The target is an ABM domain-containing protein from Paenibacillus.

Target sequence: MVIIHAYFHVRTDALEAFMEQTKPLIESSTAEPGNISYALYRDVDQPNVLIMVEEWKDEQAVAIHNETPHLLQFLHQTKPLLAKPIQLKKYTVQS

Starting nanobody, numbered sequentially along the chain: EVQLQASGGGFVQPGGSLRLSCAASGYIFSFNAMGWFRQAPGKEREFVSAIRWRRGGTTYYADSVKGRFTISRDNSKNTVYLQMNSLRAEDTATYYCAPVFIDGGEPLTGIFNYWGQGTQVTVSS

Modelled complex:
């Protein structure tokens, strides 16, 4: 199982637009056969700081996801909405 | 965390060749490609080349390096290479490797900030 944390720092004036862009991303990503979960969380004290928490069956599922139109479109459309670069962390769960 | 180590730079005369390598850990499937970028003194960092991880390892090149540079990869070693031939003075720069998303043959730049230490390439007569 592969876990991905994607941290977003959204411009103050772009939060609503960013949240609208996440809806089709989450819907399409959860429909991928290799996805276990795909959910967005907001920092309660910093409303412009969000994390996407993703769980994938394996590395191949992540590689497929990274080629999907819904991810690439999301990255393209949200780039001007961010205050700083996206931070990704990847964890492999050993079992 | 993504760890990136570019190496293989050096001093070379015009027309010479160098091969750069980039070893990375933790990155191999977080993006759809791996790229080479360069920055000359007083200039912005610019795209040089990229190779996709899936589907035949499609390659991309900036116009200024097409026909002279070749990108390749070894997935068993998590390593990407840049073979630089027919080097020119204008190729002098610090070269960096970084993960990148390629969409429609174009790198999505500026959305991620994963830069390791670069390797210096100096081309001078």
């Amino acid at each position: 199982m592969v876990i991905i944390h994607a941290y977003f720092h959204v411009r103050t004036d772009a939060l609503e637009a960013f949240m609208e862009q996440t809806k089709p991303l989450i819907e399409s990503s959860t429909a991928e056969p290799g996805n276990i979960s795909y959910a967005l969380y907001r920092d309660v004290d910093q409303p412009n700081v969000l994390i996407m928490v993703e769980e994938w069956k394996d590395e191949q599922a992540v590689a497929i996801h990274n080629e999907t139109p819904h991810l690439l479109q999301f990255l393209h459309q949200t780039k001007p909405l961010l205050a700083k670069p996206i931070q990704l962390k990847k964890y492999t769960v050993q079992s | 965390e993504v760890q990136l180590q570019a190496s293989g730079g050096g001093f070379v005369q015009p027309g010479g060749s160098l091969r750069l390598s980039c070893a990375a850990s933790g990155y191999i499937f977080s993006f759809n490609a791996m790229g080479w970028f360069r920055q000359a003194p007083g200039k912005e960092r610019e795209f040089v080349s990229a190779i996709r991880w899936r589907r035949g390892g499609t390659t991309y090149y900036a116009d200024s390096v097409k026909g002279r540079f070749t990108i390749s990869r070894d997935n068993s070693k998590n390593t990407v290479y840049l073979q630089m031939n027919s080097l020119r003075a204008e190729d002098t720069a610090t070269y960096y490797c970084a993960p990148v998303f390629i969409d429609g043959g174009e790198p999505l730049t500026g959305i991620f900030n994963y830069w390791g230490q670069g390797t210096q390439v100096t081309v001078s007569s």

No experimental measurements were used: all structures and binding effects described here are computational predictions.

The first variant, F112Y in the binder's CDR3, was computed to be unfavorable. F112 had rested against target L75, I86 and L88, whereas the tyrosine variant could not be placed reliably. Tyrosine adds only a hydroxyl, which may have been costly to bury among these nonpolar side chains. The starting design remained the running best.

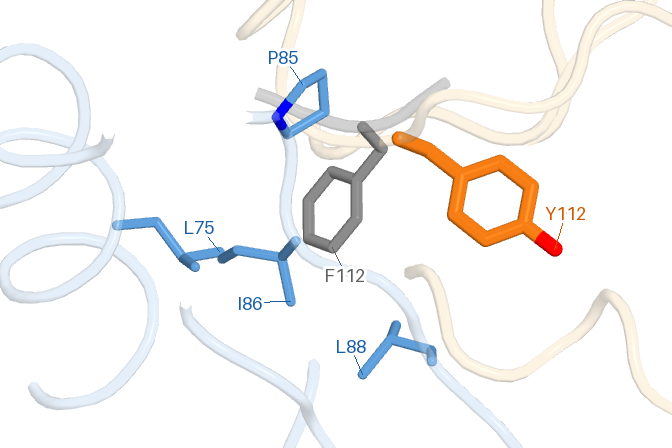
F112Y beside target L75, P85, I86 and L88, with the old side chain in gray, the new one in orange and target residues in blue. In every panel, a dashed line is a polar contact in that particular model; some don't hold up in repeat predictions, and the text doesn't count them.

With I111F, also in CDR3, computed binding went down. I111 had contacted target L75, K79 and I86, and its backbone had hydrogen-bonded to that of I86. The variant's binding arrangement was uncertain, but a rigid aromatic ring may have been too bulky here.

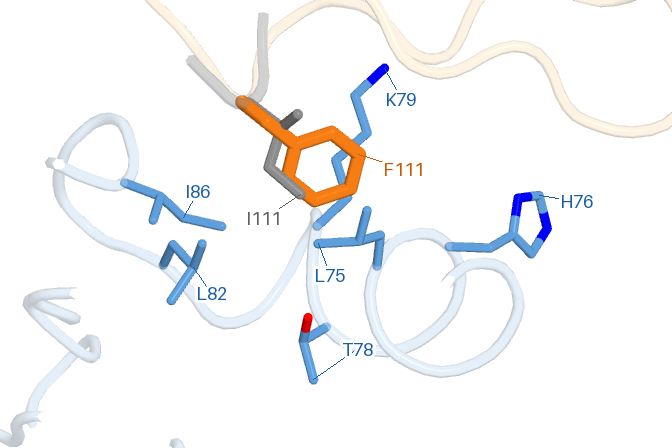
I111F with target L75, K79, L82 and I86.

Combining F101S and T109W in CDR3 was predicted to be severely damaging. F101 had nestled against target N66, L71, L72 and L75, while T109 had made a backbone hydrogen bond to target K79. No dependable model of the complex emerged. Serine would leave the leucines poorly covered, although the added tryptophan could also have been responsible.

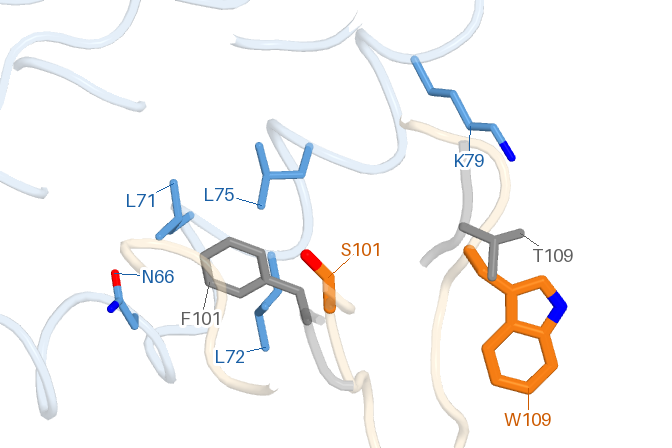
F101S and T109W with target N66, L71, L72, L75 and K79.

Next came I111L, and the modelled interface improved. Leucine kept the contacts with target L75 and K79 and the backbone hydrogen bond to I86, but no longer packed against I86. Binder F112 also lost touch with target L75. The contact changes did not explain the gain; perhaps leucine, branching farther from the backbone, fitted more comfortably. This variant became the running best.

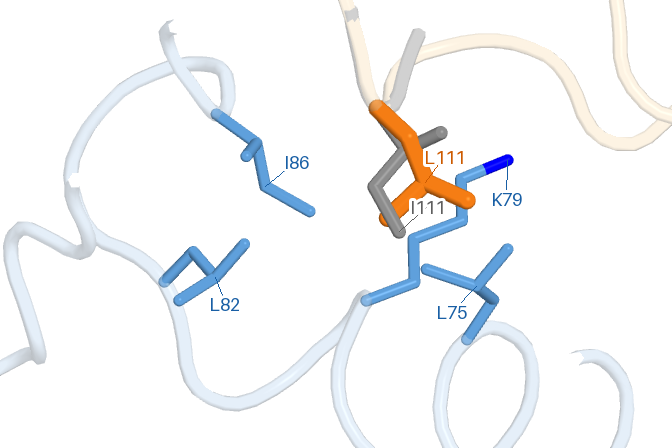
I111L with target L75, K79, L82 and I86.

Pairing the reversion L111I with N113D in CDR3 was computed to be unfavorable. Binder I111 again packed against target I86, and binder F112 against target L75, while D113 lay on target P85 as asparagine had. The result agreed with a preference for leucine at 111, though the aspartate's share could not be separated. L111 and N113 stayed.

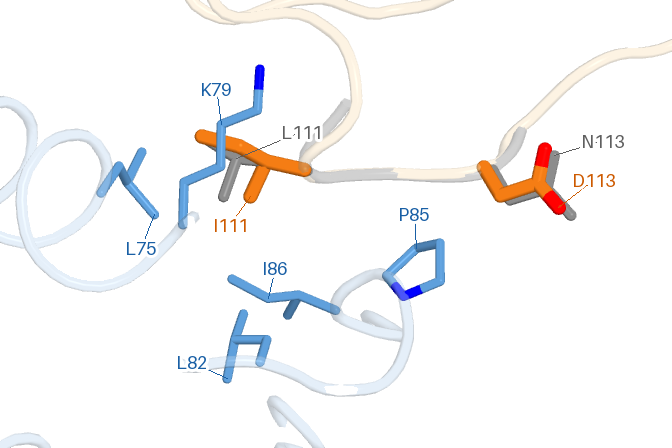
L111I and N113D with target L75, K79, P85 and I86.

In CDR2, R52W left computed binding about the same. R52 had formed a salt bridge with target E67. Tryptophan merely leaned on that glutamate, and binder N32 stopped packing against it, but binder R55 formed a new salt bridge to it. The neighboring arginine may thus have compensated. The substitution was not kept.

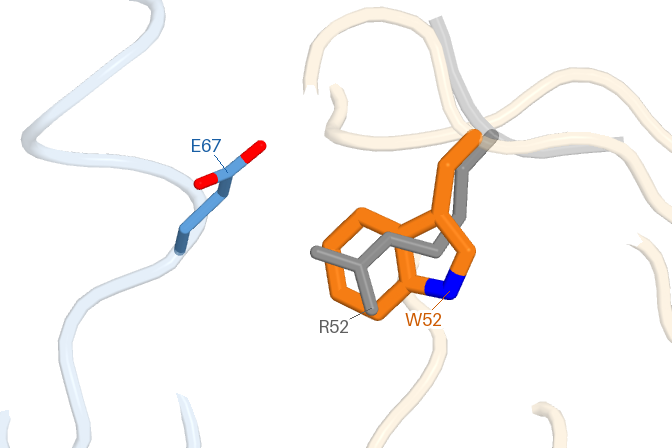
R52W with target E67.

When F101W was combined with L108G in CDR3, the modelled interface deteriorated sharply. Tryptophan enlarged the ring that had faced target N66, L71, L72 and L75, and glycine removed the side chain that had covered target L75 and H76. The complex could not be modelled with confidence. Crowding, lost packing or a floppier loop could each have contributed.

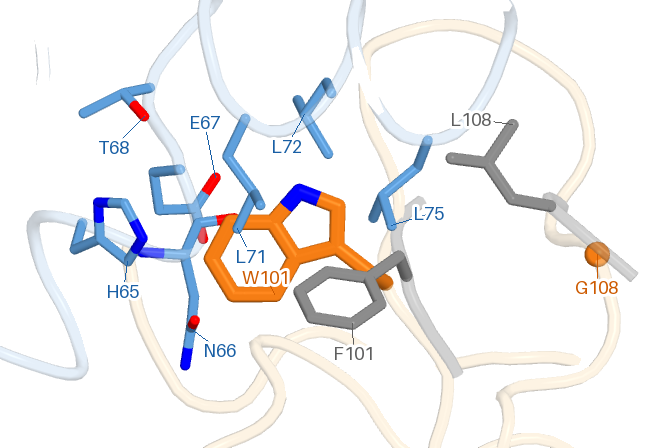
F101W and L108G, laid onto the earlier design's pose, with target N66, L71, L72 and L75.

The CDR3 pair F101L and G110S sent computed binding far down. Leucine offered the target's leucine cluster less surface than phenylalanine had. G110 had only grazed target K79, but glycine can permit backbone bends that serine disfavors. With two substitutions and no trustworthy placement, the cause remained open.

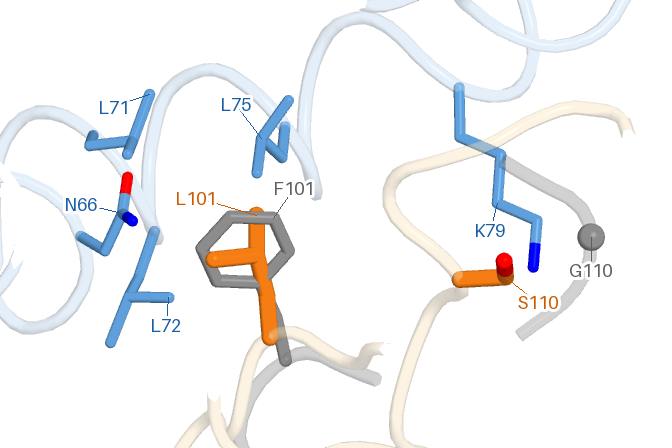
F101L and G110S with target N66, L71, L72, L75 and K79.

Together, R52Q and F112V were predicted to be highly damaging. Q52 made only glancing contact with target E67, no replacement salt bridge appeared, and binder N32 stopped packing there. The shorter V112 still reached target I86 but not L88. Both a charge pair and nonpolar coverage had gone, and either could have mattered.

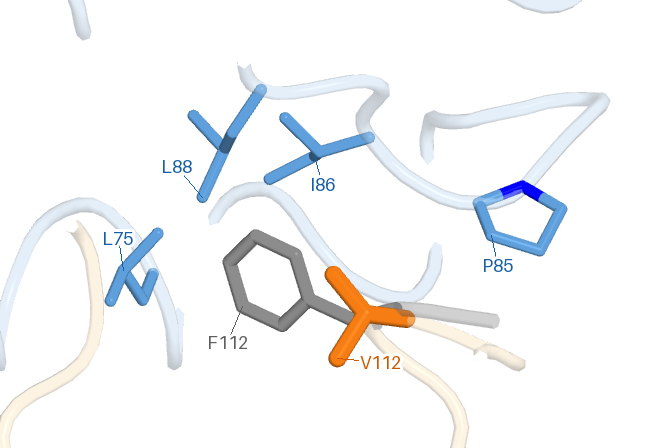
F112V with target L75, P85, I86 and L88.

N113F was computed to be strongly unfavorable. Phenylalanine rested on target P85 just as asparagine had, so the contacts did not account for the drop. The large ring may have suited the CDR3 loop poorly while finding no new partner.

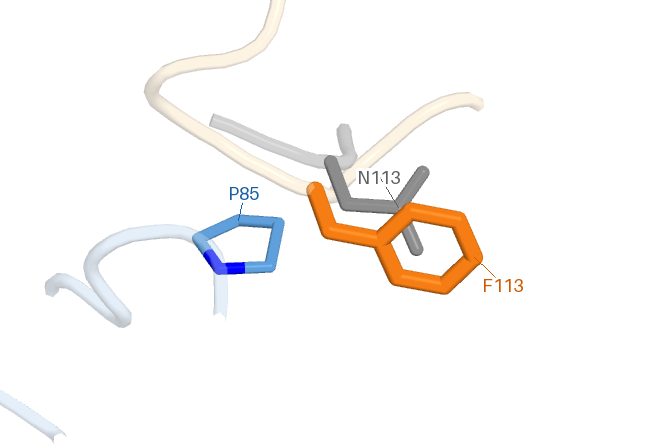
N113F with target P85.

In CDR1, S30L was predicted to be advantageous. Serine had contributed a backbone hydrogen bond to target N66. Leucine preserved it and added packing against target I4, L88 and K90, while binder R55 gained a salt bridge with target E67. The larger side chain plausibly covered nonpolar surface that serine could not reach. S30L joined I111L in the running best.

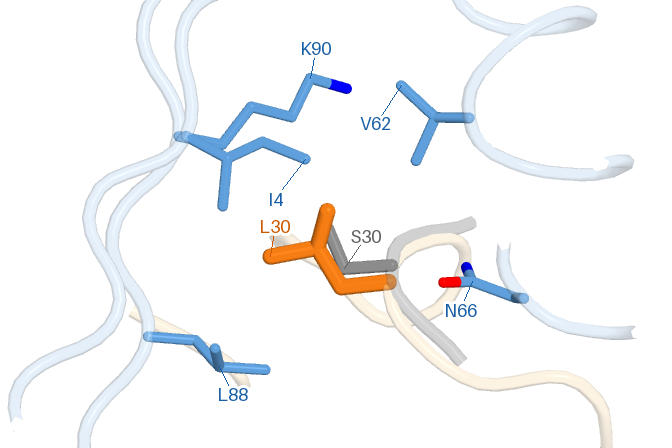
S30L with target I4, V62, N66, L88 and K90.

Computed binding went down with Y114R in CDR3. Tyrosine had hydrogen-bonded to the backbone of target L88, whereas arginine found no lasting partner. The salt bridge from binder R55 to target E67 also disappeared. Although arginine can donate hydrogen bonds, its flexible chain probably held the position less well than a rigid ring.

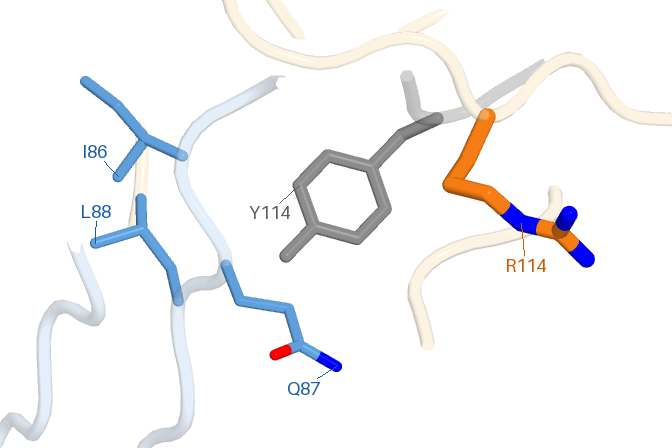
Y114R with target I86, Q87 and L88.

On introducing L30H, the modelled interface deteriorated. Histidine touched the same target residues, I4, L88 and K90, and retained the backbone hydrogen bond to N66. The difference therefore seemed to lie in the chemistry: a polar ring is a poorer partner than leucine for aliphatic side chains. L30 was retained.

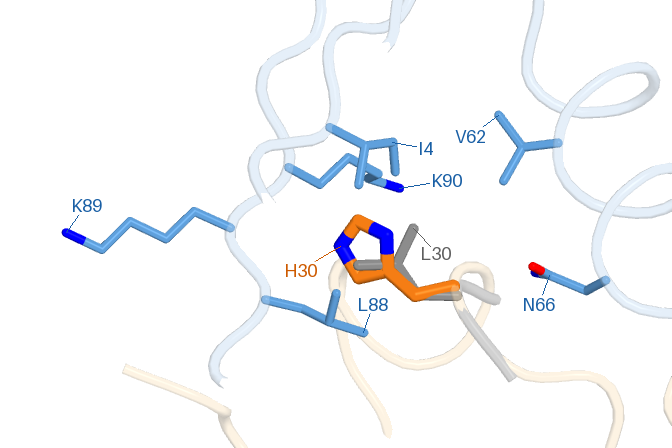
L30H with target I4, V62, N66, L88 and K90.

F101I on its own was predicted to be severely damaging. Isoleucine kept contact with target L75 but lost N66, L71 and L72. Binder N32 also lost its hydrogen bond and packing with target N66, and binder L111 came away from target L75. New packing of binder Y114 on target L88 did not make up for this. The phenyl ring appeared to support its neighbors' contacts as well as its own, consistent with the earlier paired substitutions at 101.

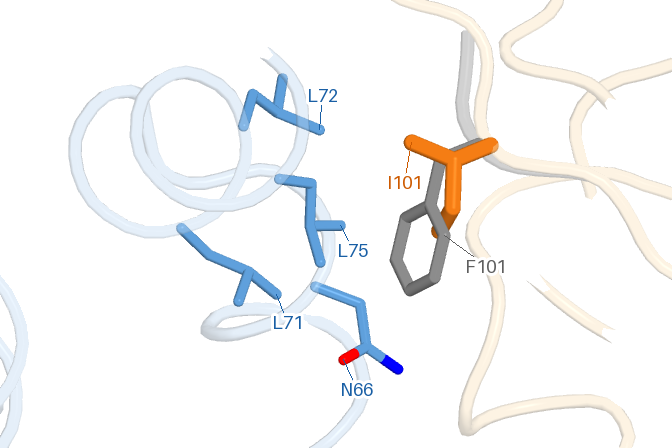
F101I with target N66, L71, L72 and L75.

Y27D in CDR1 was predicted to be tolerated, with little change either way. Tyrosine had lain against target K90, and aspartate kept that contact while adding a salt bridge. Charge pairs near solvent often bring little net gain, since both partners must give up water. The running best kept Y27.

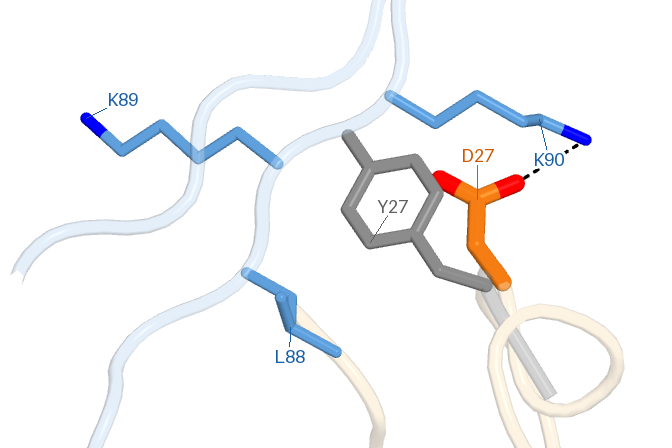
Y27D with target L88, K89 and K90.

With F31M in CDR1 and V100L in CDR3, computed binding went up. M31 packed against target L88 as phenylalanine had, and made a backbone hydrogen bond to target N66, while binder L30 lost its own bond to N66 and its contact with target I4. Binder I28 gained a backbone hydrogen bond to target K90, which binder Y27 no longer touched. Binder F29 and R54 gained packing on target A63 and I64, respectively.

These shifts suggested that CDR1 had resettled. Neither valine nor leucine at 100 contacted the target steadily, but an indirect effect was possible, so neither substitution could take sole credit. Both entered the running best.

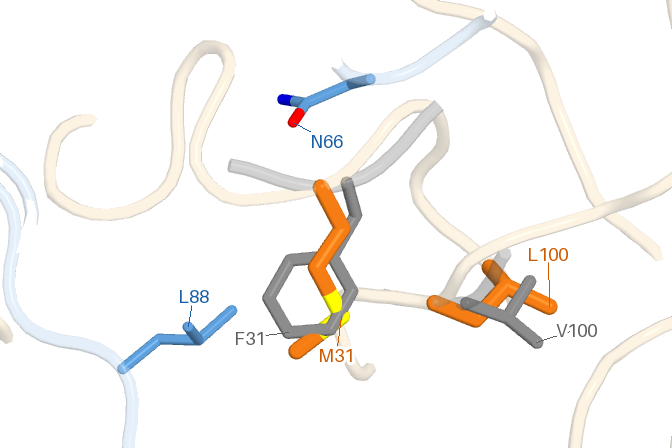
F31M and V100L with target N66 and L88.

N113D by itself left computed binding essentially unchanged. Aspartate, close to asparagine in size and shape, kept the contact with target P85 and was not carried forward. Although the background now differed, this suggested that L111I had caused the earlier decline when the two were paired.

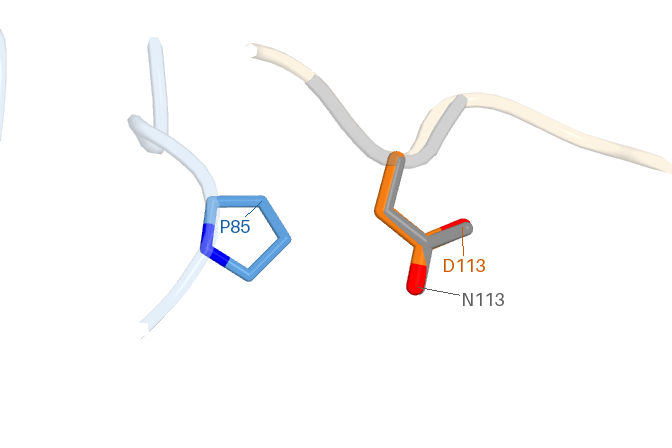
N113D with target P85.

The best design overall carried S30L, F31M, V100L and I111L. Its computed binding was far better than that of the starting nanobody, and its interface was modelled with confidence.

Final sequence: EVQLQASGGGFVQPGGSLRLSCAASGYIFLMNAMGWFRQAPGKEREFVSAIRWRRGGTTYYADSVKGRFTISRDNSKNTVYLQMNSLRAEDTATYYCAPLFIDGGEPLTGLFNYWGQGTQVTVSS

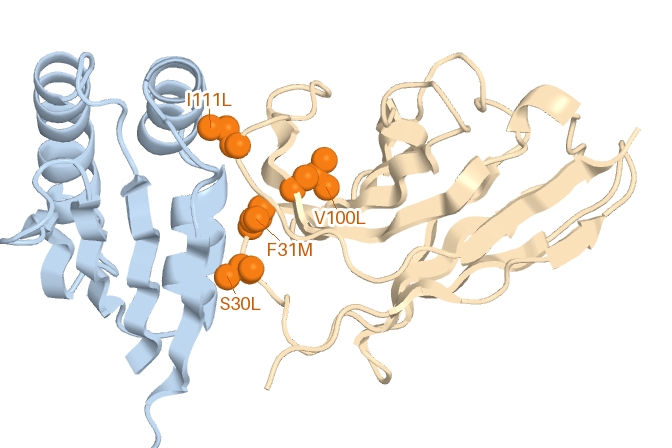
The whole final complex, with the target in pale blue, the binder in pale orange and side chains that differ from the start as orange spheres.

For this target, the predictions favor well-fitted nonpolar side chains over its helical leucines and the neighboring strand. The clearest preference is for binder F101 against target N66, L71, L72 and L75, since every variant that replaced it fared much worse. They also favor leucine at binder 111 against target L75 and K79, phenylalanine at binder 112 against target I86 and L88, and leucine at binder 30 beside target L88. Binder M31 and L100 are supported as a pair.

Around this core, the favored design hydrogen-bonds to target N66 through CDR1, to the backbone of target I86 through binder L111, and to the backbone of target L88 through binder Y114. Target E67 appears to want a nearby arginine, from binder 52 or 55, and binder 113 suits a small polar residue.

The predictions argue against polar rings at binder 30 and 112, phenylalanine at 111 or 113, and arginine at 114. Extra contacts alone are a poor guide: an added salt bridge to target K90 brought no computed gain, and leucine at binder 111 was preferred although isoleucine touched more of the target.